Side-chain substitutions in a minibinder against a STAS domain-containing protein

The site on this STAS domain-containing protein posed a mixed chemical problem: a largely helical patch of nonpolar side chains, bordered by acidic, basic and small polar groups. A binder had to cover it without stranding charges away from water. All structures and binding outcomes described here were computed, and none came from an experiment.

Target sequence: MNQVRAQTRRQGDTAIIFVEGYLSGHSAGPLEDAFQEARGAEKILVVFREGDFLNSAGLAVLFDLILSAKEQGKGARIVEPSPHFRKVFRIMGLTEDIEIFETEEAALQGW

Starting 87-residue binder: HDEDEDEEEEAERVIKKLRKALRILIAIVLQFDKGADPEHIMDALQAVKDFVKRAKKFKNPRVRRLVKLLLRLIDRIREFIAEEEEQ

Modelled complex:
């Protein structure tokens, strides 16, 4: 099943967007909706689970949404679905712009 | 006014094409990570760079920011590949 789900929860000034499933350009609507729901938050944490998958089109949607949030002055962090995800960000030189964590607990420290 | 709407519509079309260019850059990185020939990767990066540079003529702030981002990403990817080839 090529569906993605995205649920937004608020904790103080942080919106936590929980993503589950296969993120592609065609299936990105739920993620876009979750970011719209989070528009009032000062900090956004996107949480993926081990086994979630993102193709290049889905990654591009994610990057566009996160970078747009950062342009608005919001904090942005990601809990990665796999170490390969971090390598792609490192090759592209994005790890200085977007903080990536292995766990939700680590990503929420200081937030 | 119709002229303002046409400019916004053109900017949106350009932004969609630039987002497609970002998708292509990510795909190129994935191919490099899987062992694709670095010479073919560099050729693909140059093709994307040439395309993105044509959008420099647009003054729309969102277009200009995305152009700058894409050109920076392309340069960083090329530098990463060049360093890997030296090792």
């Amino acid at each position: 099943m090529n569906q993605v789900r995205a649920q937004t929860r608020r904790q103080g000034d942080t919106a936590i967007i929980f993503v589950e499933g296969y993120l592609s350009g065609h299936s990105a609507g739920p993620l876009e909706d979750a970011f719209q729901e989070a528009r009032g938050a000062e900090k956004i944490l996107v949480v993926f689970r081990e086994g979630d998958f993102l193709n290049s089109a889905g990654l591009a949607v994610l990057f566009d949404l996160i970078l747009s949030a950062k342009e608005q002055g919001k904090g942005a962090r990601i809990v990665e679905p796999s170490p390969h995800f971090r390598k792609v960000f490192r090759i592209m030189g994005l790890t200085e712009d977007i903080e990536i964590f292995e766990t939700e607990e680590a990503a929420l420290q200081g937030w | 006014h119709d002229e303002d709407e046409d400019e916004e519509e053109e900017a949106e079309r350009v932004i969609k094409k630039l987002r497609k260019a970002l998708r292509i850059l990510i795909a190129i990185v994935l191919q490099f990570d899987k062992g694709a020939d670095p010479e073919h990767i560099m050729d693909a990066l140059q093709a994307v760079k040439d395309f993105v540079k044509r959008a420099k003529k647009f003054k729309n702030p969102r277009v200009r920011r995305l152009v700058k981002l894409l050109l920076r990403l392309i340069d960083r990817i090329r530098e990463f590949i060049a360093e890997e080839e030296e090792q």

The binder engaged the site through helix 1 (positions 19 to 34 below) and helix 3 (62 to 82). Each mutant was made from, and compared with, the best design so far, called the parent.

1. D33M with L69F gave a better predicted binder, which became the parent. On helix 1, D33 had made a hydrogen bond to target H84 and a salt bridge to K87; methionine lay against both and also reached V88 and I91. On helix 3, F69 kept the leucine's contact with target L67 and added L94. Wider nonpolar coverage probably helped, though neither substitution was tested alone.

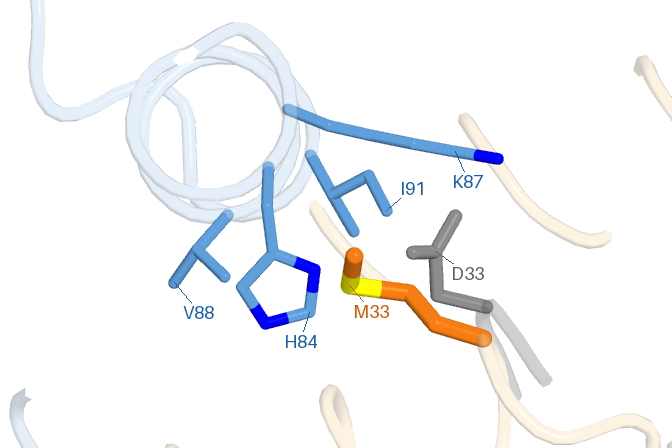
D33M, with the old side chain in gray, the new one in orange, and target H84, K87, V88 and I91 in blue. Only one of the repeated predictions is pictured each time, with dashes for its possible hydrogen bonds; the text follows the consensus of the predictions, so the two can differ.

2. I26V left predicted binding about the same, and the parent stayed. Valine, one carbon smaller, lost target A60 but still met S56, L59, F63 and M92, suggesting that the full bulk of isoleucine was dispensable.

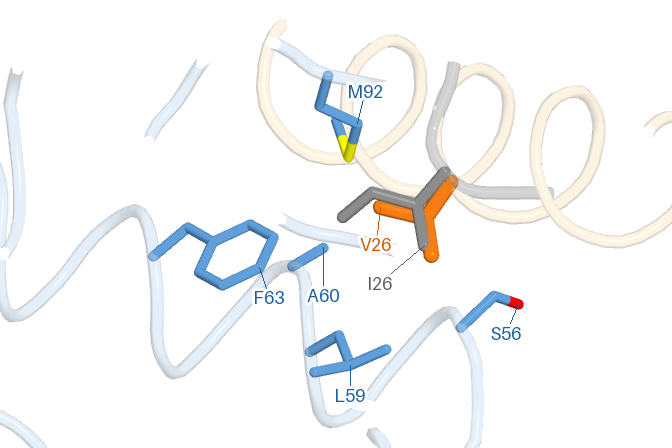
I26V beside target S56, L59, A60, F63 and M92.

3. L25I with M33L made a poorer predicted binder and was dropped. Position 25 lost a marginal contact with target M92. Branched L33 reached only target I91, where the longer methionine had also covered H84, K87 and V88, so lost reach was a plausible cause.

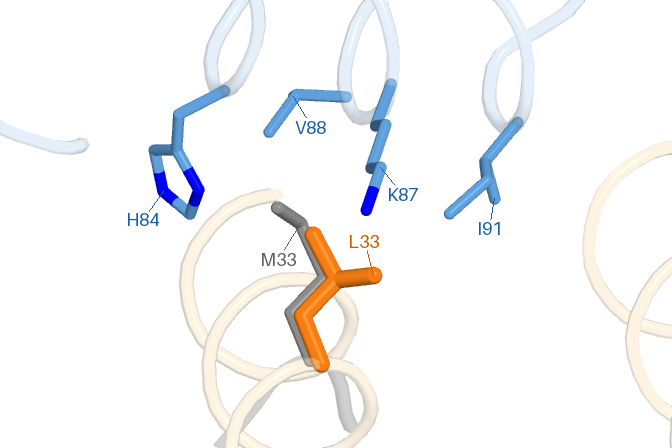
M33L beside target H84, K87, V88 and I91.

4. The mutant carrying L22V, R23I, L25Y and R72L was a comparable predicted binder and was not kept. V22 held target F63 but lost A60, I23 traded target S56 and A57 for a graze of A60, and L72 gave up the salt bridge to target D97. Y25 gained a hydrogen bond to the backbone of target M92, so gains may have offset losses.

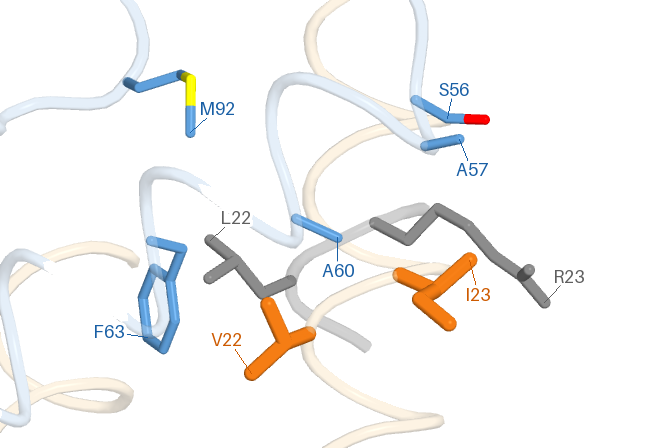
R23I and L22V with target S56, A57, A60, F63 and M92.

5. A poorer predicted binder came from R19I, L22M, M33L and L66K, and the parent stood. I19 lost the salt bridge to target D64, although K66 formed one, and M22 kept the leucine's partners. L33 again fell short of target H84 and V88, a possible contributor that could not be separated from the others.

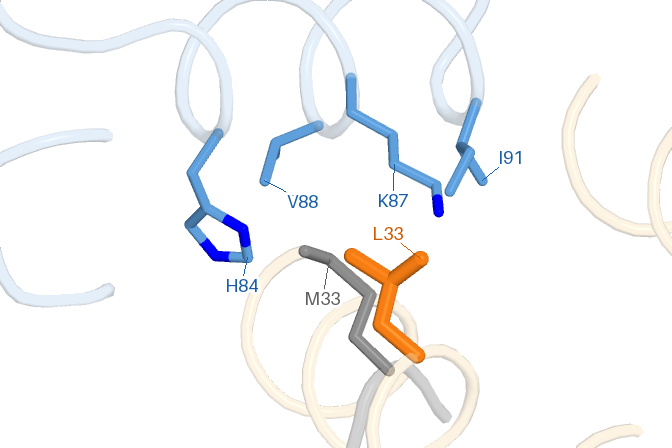
M33L with target H84, K87, V88 and I91.

6. V29T alone produced a better predicted binder and was carried forward. Threonine resembles valine in shape, with a hydroxyl replacing a methyl, and it rested against the same target residues, V88, I91 and M92. The contacts did not explain the gain.

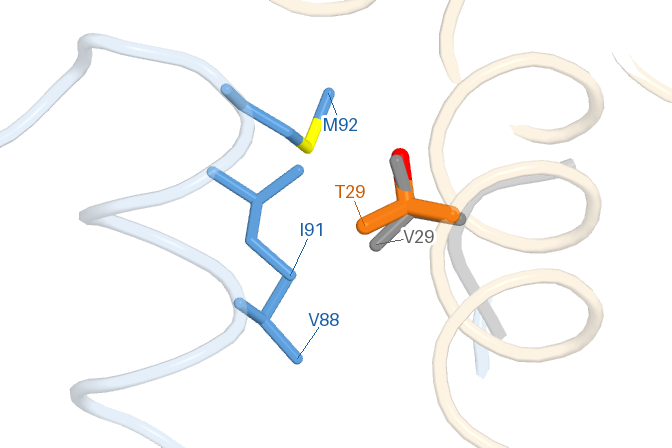
V29T beside target V88, I91 and M92.

7. With L22F and A82E, predicted binding was essentially unchanged, and neither was kept. The ring added target L59, M92 and L94 to the leucine's A60 and F63, while position 82 stayed off the interface. Binder I26 lost target F63 and binder M33 lost target H84, perhaps cancelling the benefit.

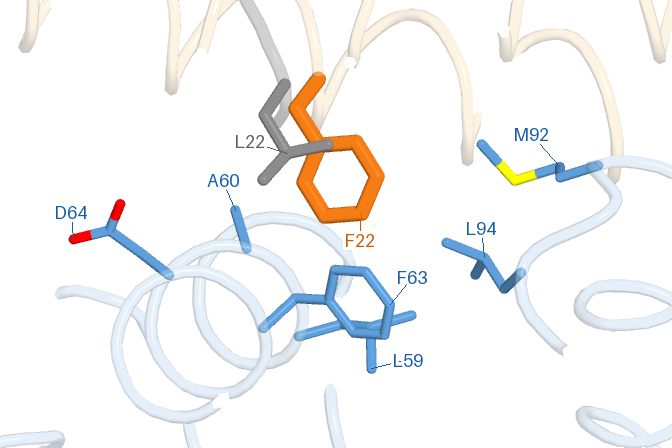
L22F among target L59, A60, F63, D64, M92 and L94.

8. R19K with I77D was a poorer predicted binder and was discarded. Lysine preserved the salt bridge to target D64. I77 had rested on target M92, whereas aspartate only brushed I91 and M92; placing a charge beside these nonpolar side chains was the likelier cost.

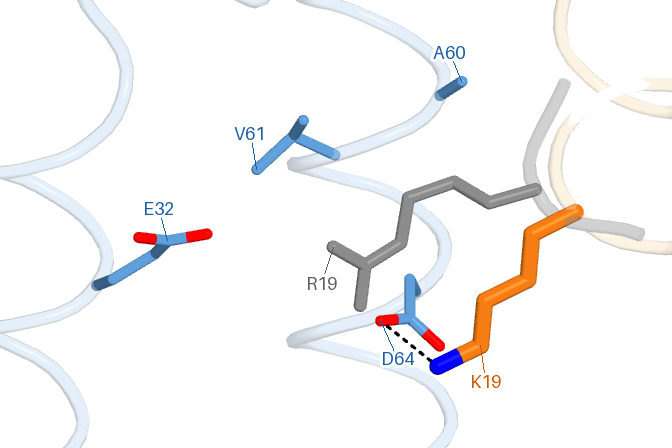
R19K near target A60, V61 and D64.

9. L22F by itself made neither a better nor a poorer predicted binder, so the parent remained. The ring kept target F63 and exchanged A60 for M92, while binder I26 again lost target F63. Packing seemed to have been redistributed without net gain.

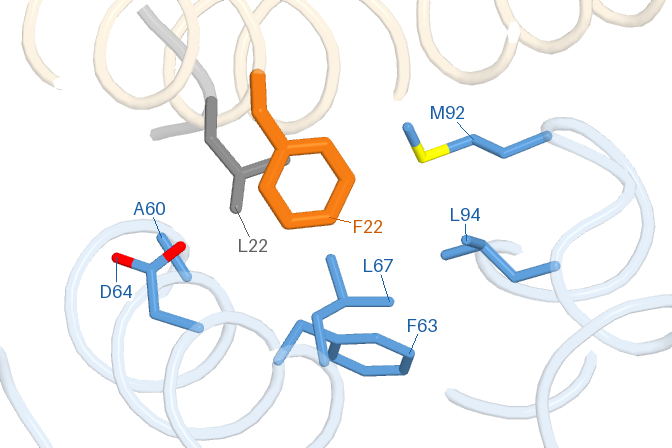
L22F among target A60, F63, D64, L67, M92 and L94.

10. Pairing L22F with L30F yielded a better predicted binder, the new parent. F22 met target A60, F63 and M92. L30 had only skimmed target H84 and V88, but F30 settled against N55, F85 and V88. Since L22F alone had been neutral, the ring at 30 appeared to make the difference, possibly in cooperation with F22.

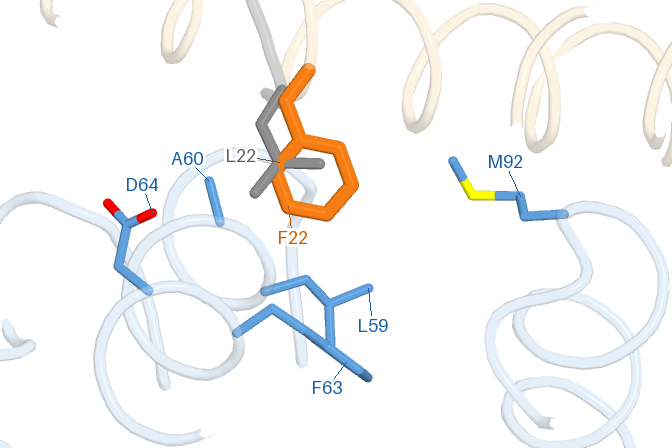
L22F among target L59, A60, F63, D64 and M92.

11. I26A with L66R was a better predicted binder, and both were retained. Alanine kept target S56 and M92 and gave up L59, which binder F22 picked up. L66 had lacked a stable partner, whereas arginine formed salt bridges to target D64 and E71, hydrogen-bonded to S68 and lay along L67. A long, positive side chain suited this acidic edge and probably contributed, though it was not tested alone.

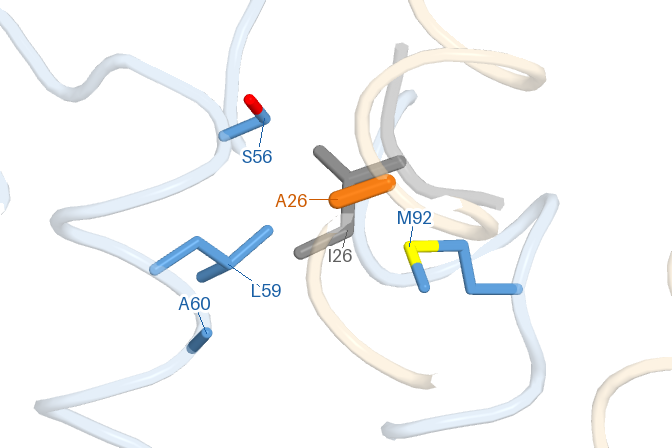
I26A beside target S56, L59, A60 and M92.

12. R19Y with F22W gave a far poorer predicted binder and was rejected. In the parent, R19 paired with target D64, and F22 sat among target L59, A60, F63, M92 and L94. The mutant could not be placed reliably on the target, so a lost charge pair and an oversized ring remained conjectures.

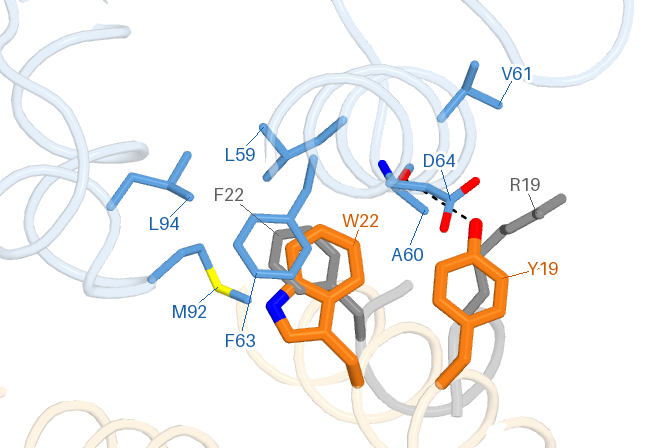
F22W and R19Y with target L59, A60, F63, D64, M92 and L94.

13. Together, R23E, K34A, L73V and F80H made a better predicted binder, which replaced the parent. E23 still touched target S56 and A57, H80 still touched target I91, and position 34 stayed out of contact. V73 kept target M92 but lost L94. These contacts offered no clear reason for the improvement.

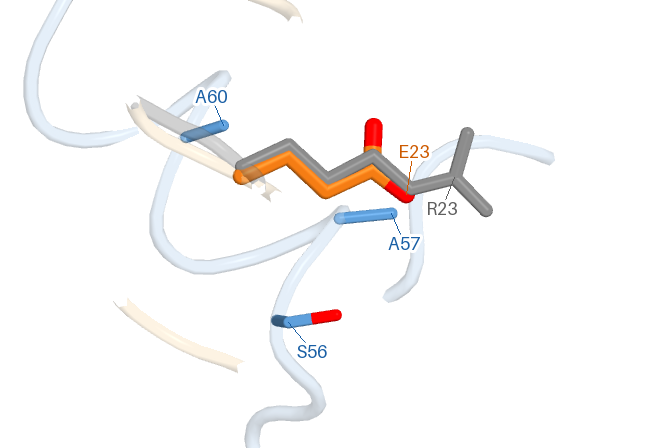
R23E beside target S56, A57 and A60.

14. The F22Y and F30M mutant was a poorer predicted binder and was set aside. Tyrosine left target L59, M92 and L94 for D64 and L67, perhaps because its hydroxyl was ill suited to burial. M30 touched only target L59, abandoning N55, S56, F85 and V88. Either change could have accounted for the decline.

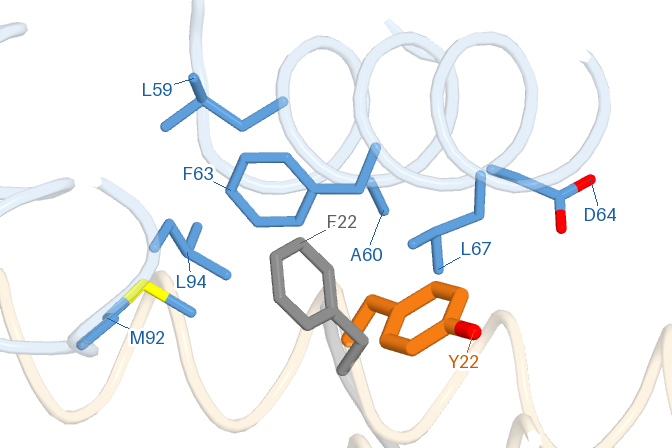
F22Y among target L59, A60, F63, D64, L67, M92 and L94.

15. E23A with A27P resulted in a far poorer predicted binder, leaving the parent in place. A23 replaced packing against target S56 and A57 with a backbone hydrogen bond to S56, which P27 also contacted more fully than alanine had. Binder F30 lost target N55 and S56. Proline lacks the amide hydrogen that a helix uses and may have distorted helix 1.

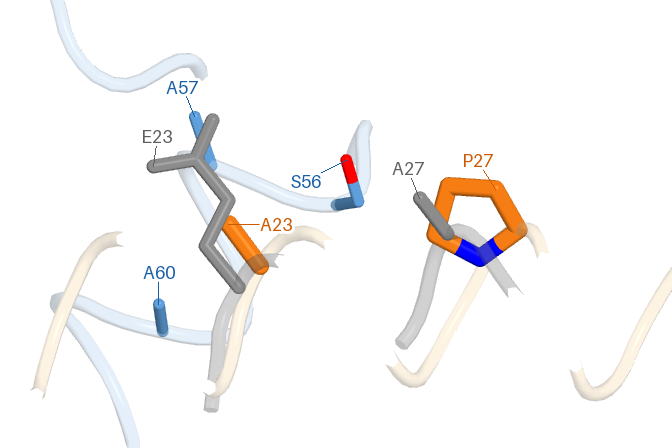
E23A and A27P with target S56, A57 and A60.

16. Combining F22D and V73L made a far poorer predicted binder, which was not kept. Aspartate lost all the ring's nonpolar contacts and brought a negative charge close to target D64. L73 touched target M92 as valine had, so lost packing and repulsion at 22 were the likelier explanation.

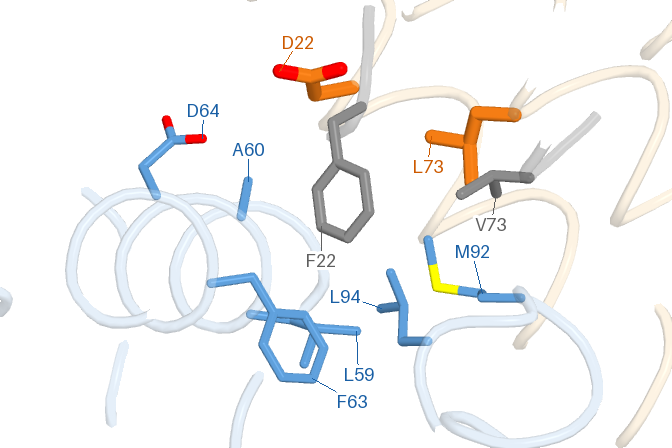
F22D and V73L with target L59, A60, F63, D64, M92 and L94.

The best design was mutant 13, a far better predicted binder than the start, with a confidently modelled interface. It carried L22F, R23E, I26A, V29T, L30F, D33M, K34A, L66R, L69F, L73V and F80H.

Final sequence: HDEDEDEEEEAERVIKKLRKAFEILAAITFQFMAGADPEHIMDALQAVKDFVKRAKKFKNPRVRRRVKFLLRVIDRIREHIAEEEEQ

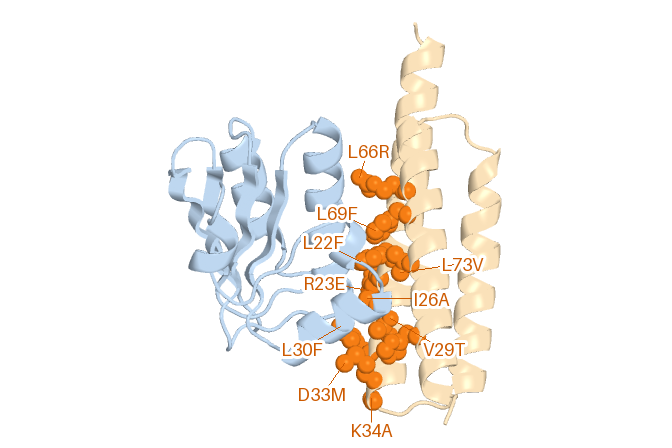
The final complex, with the target in pale blue, the binder in pale orange, and side chains that differ from the start as orange spheres.

The predictions favored a nonpolar center with positive charge along the target's acidic edge. On helix 1, this meant phenylalanine at 30 against target F85 and V88, long, flexible methionine at 33 spanning target H84, K87, V88 and I91, and a nonpolar residue such as phenylalanine at 22 over target F63. Position 26 could be small, and threonine was preferred to valine at 29. On helix 3, F69 covered target L67 and L94, while V73 and I77 met target M92. Binder arginines at 19, 62, 65 and 66 paired with target D64 or E71, and those at 72 and 76 with target E96 or D97.

The predictions disfavored mutants with aspartate at binder position 22 or 77, tyrosine or tryptophan at 22, an uncharged residue at 19, methionine at 30, leucine at 33, or proline at 27. Each arrived with other substitutions, so its individual cost remained an inference.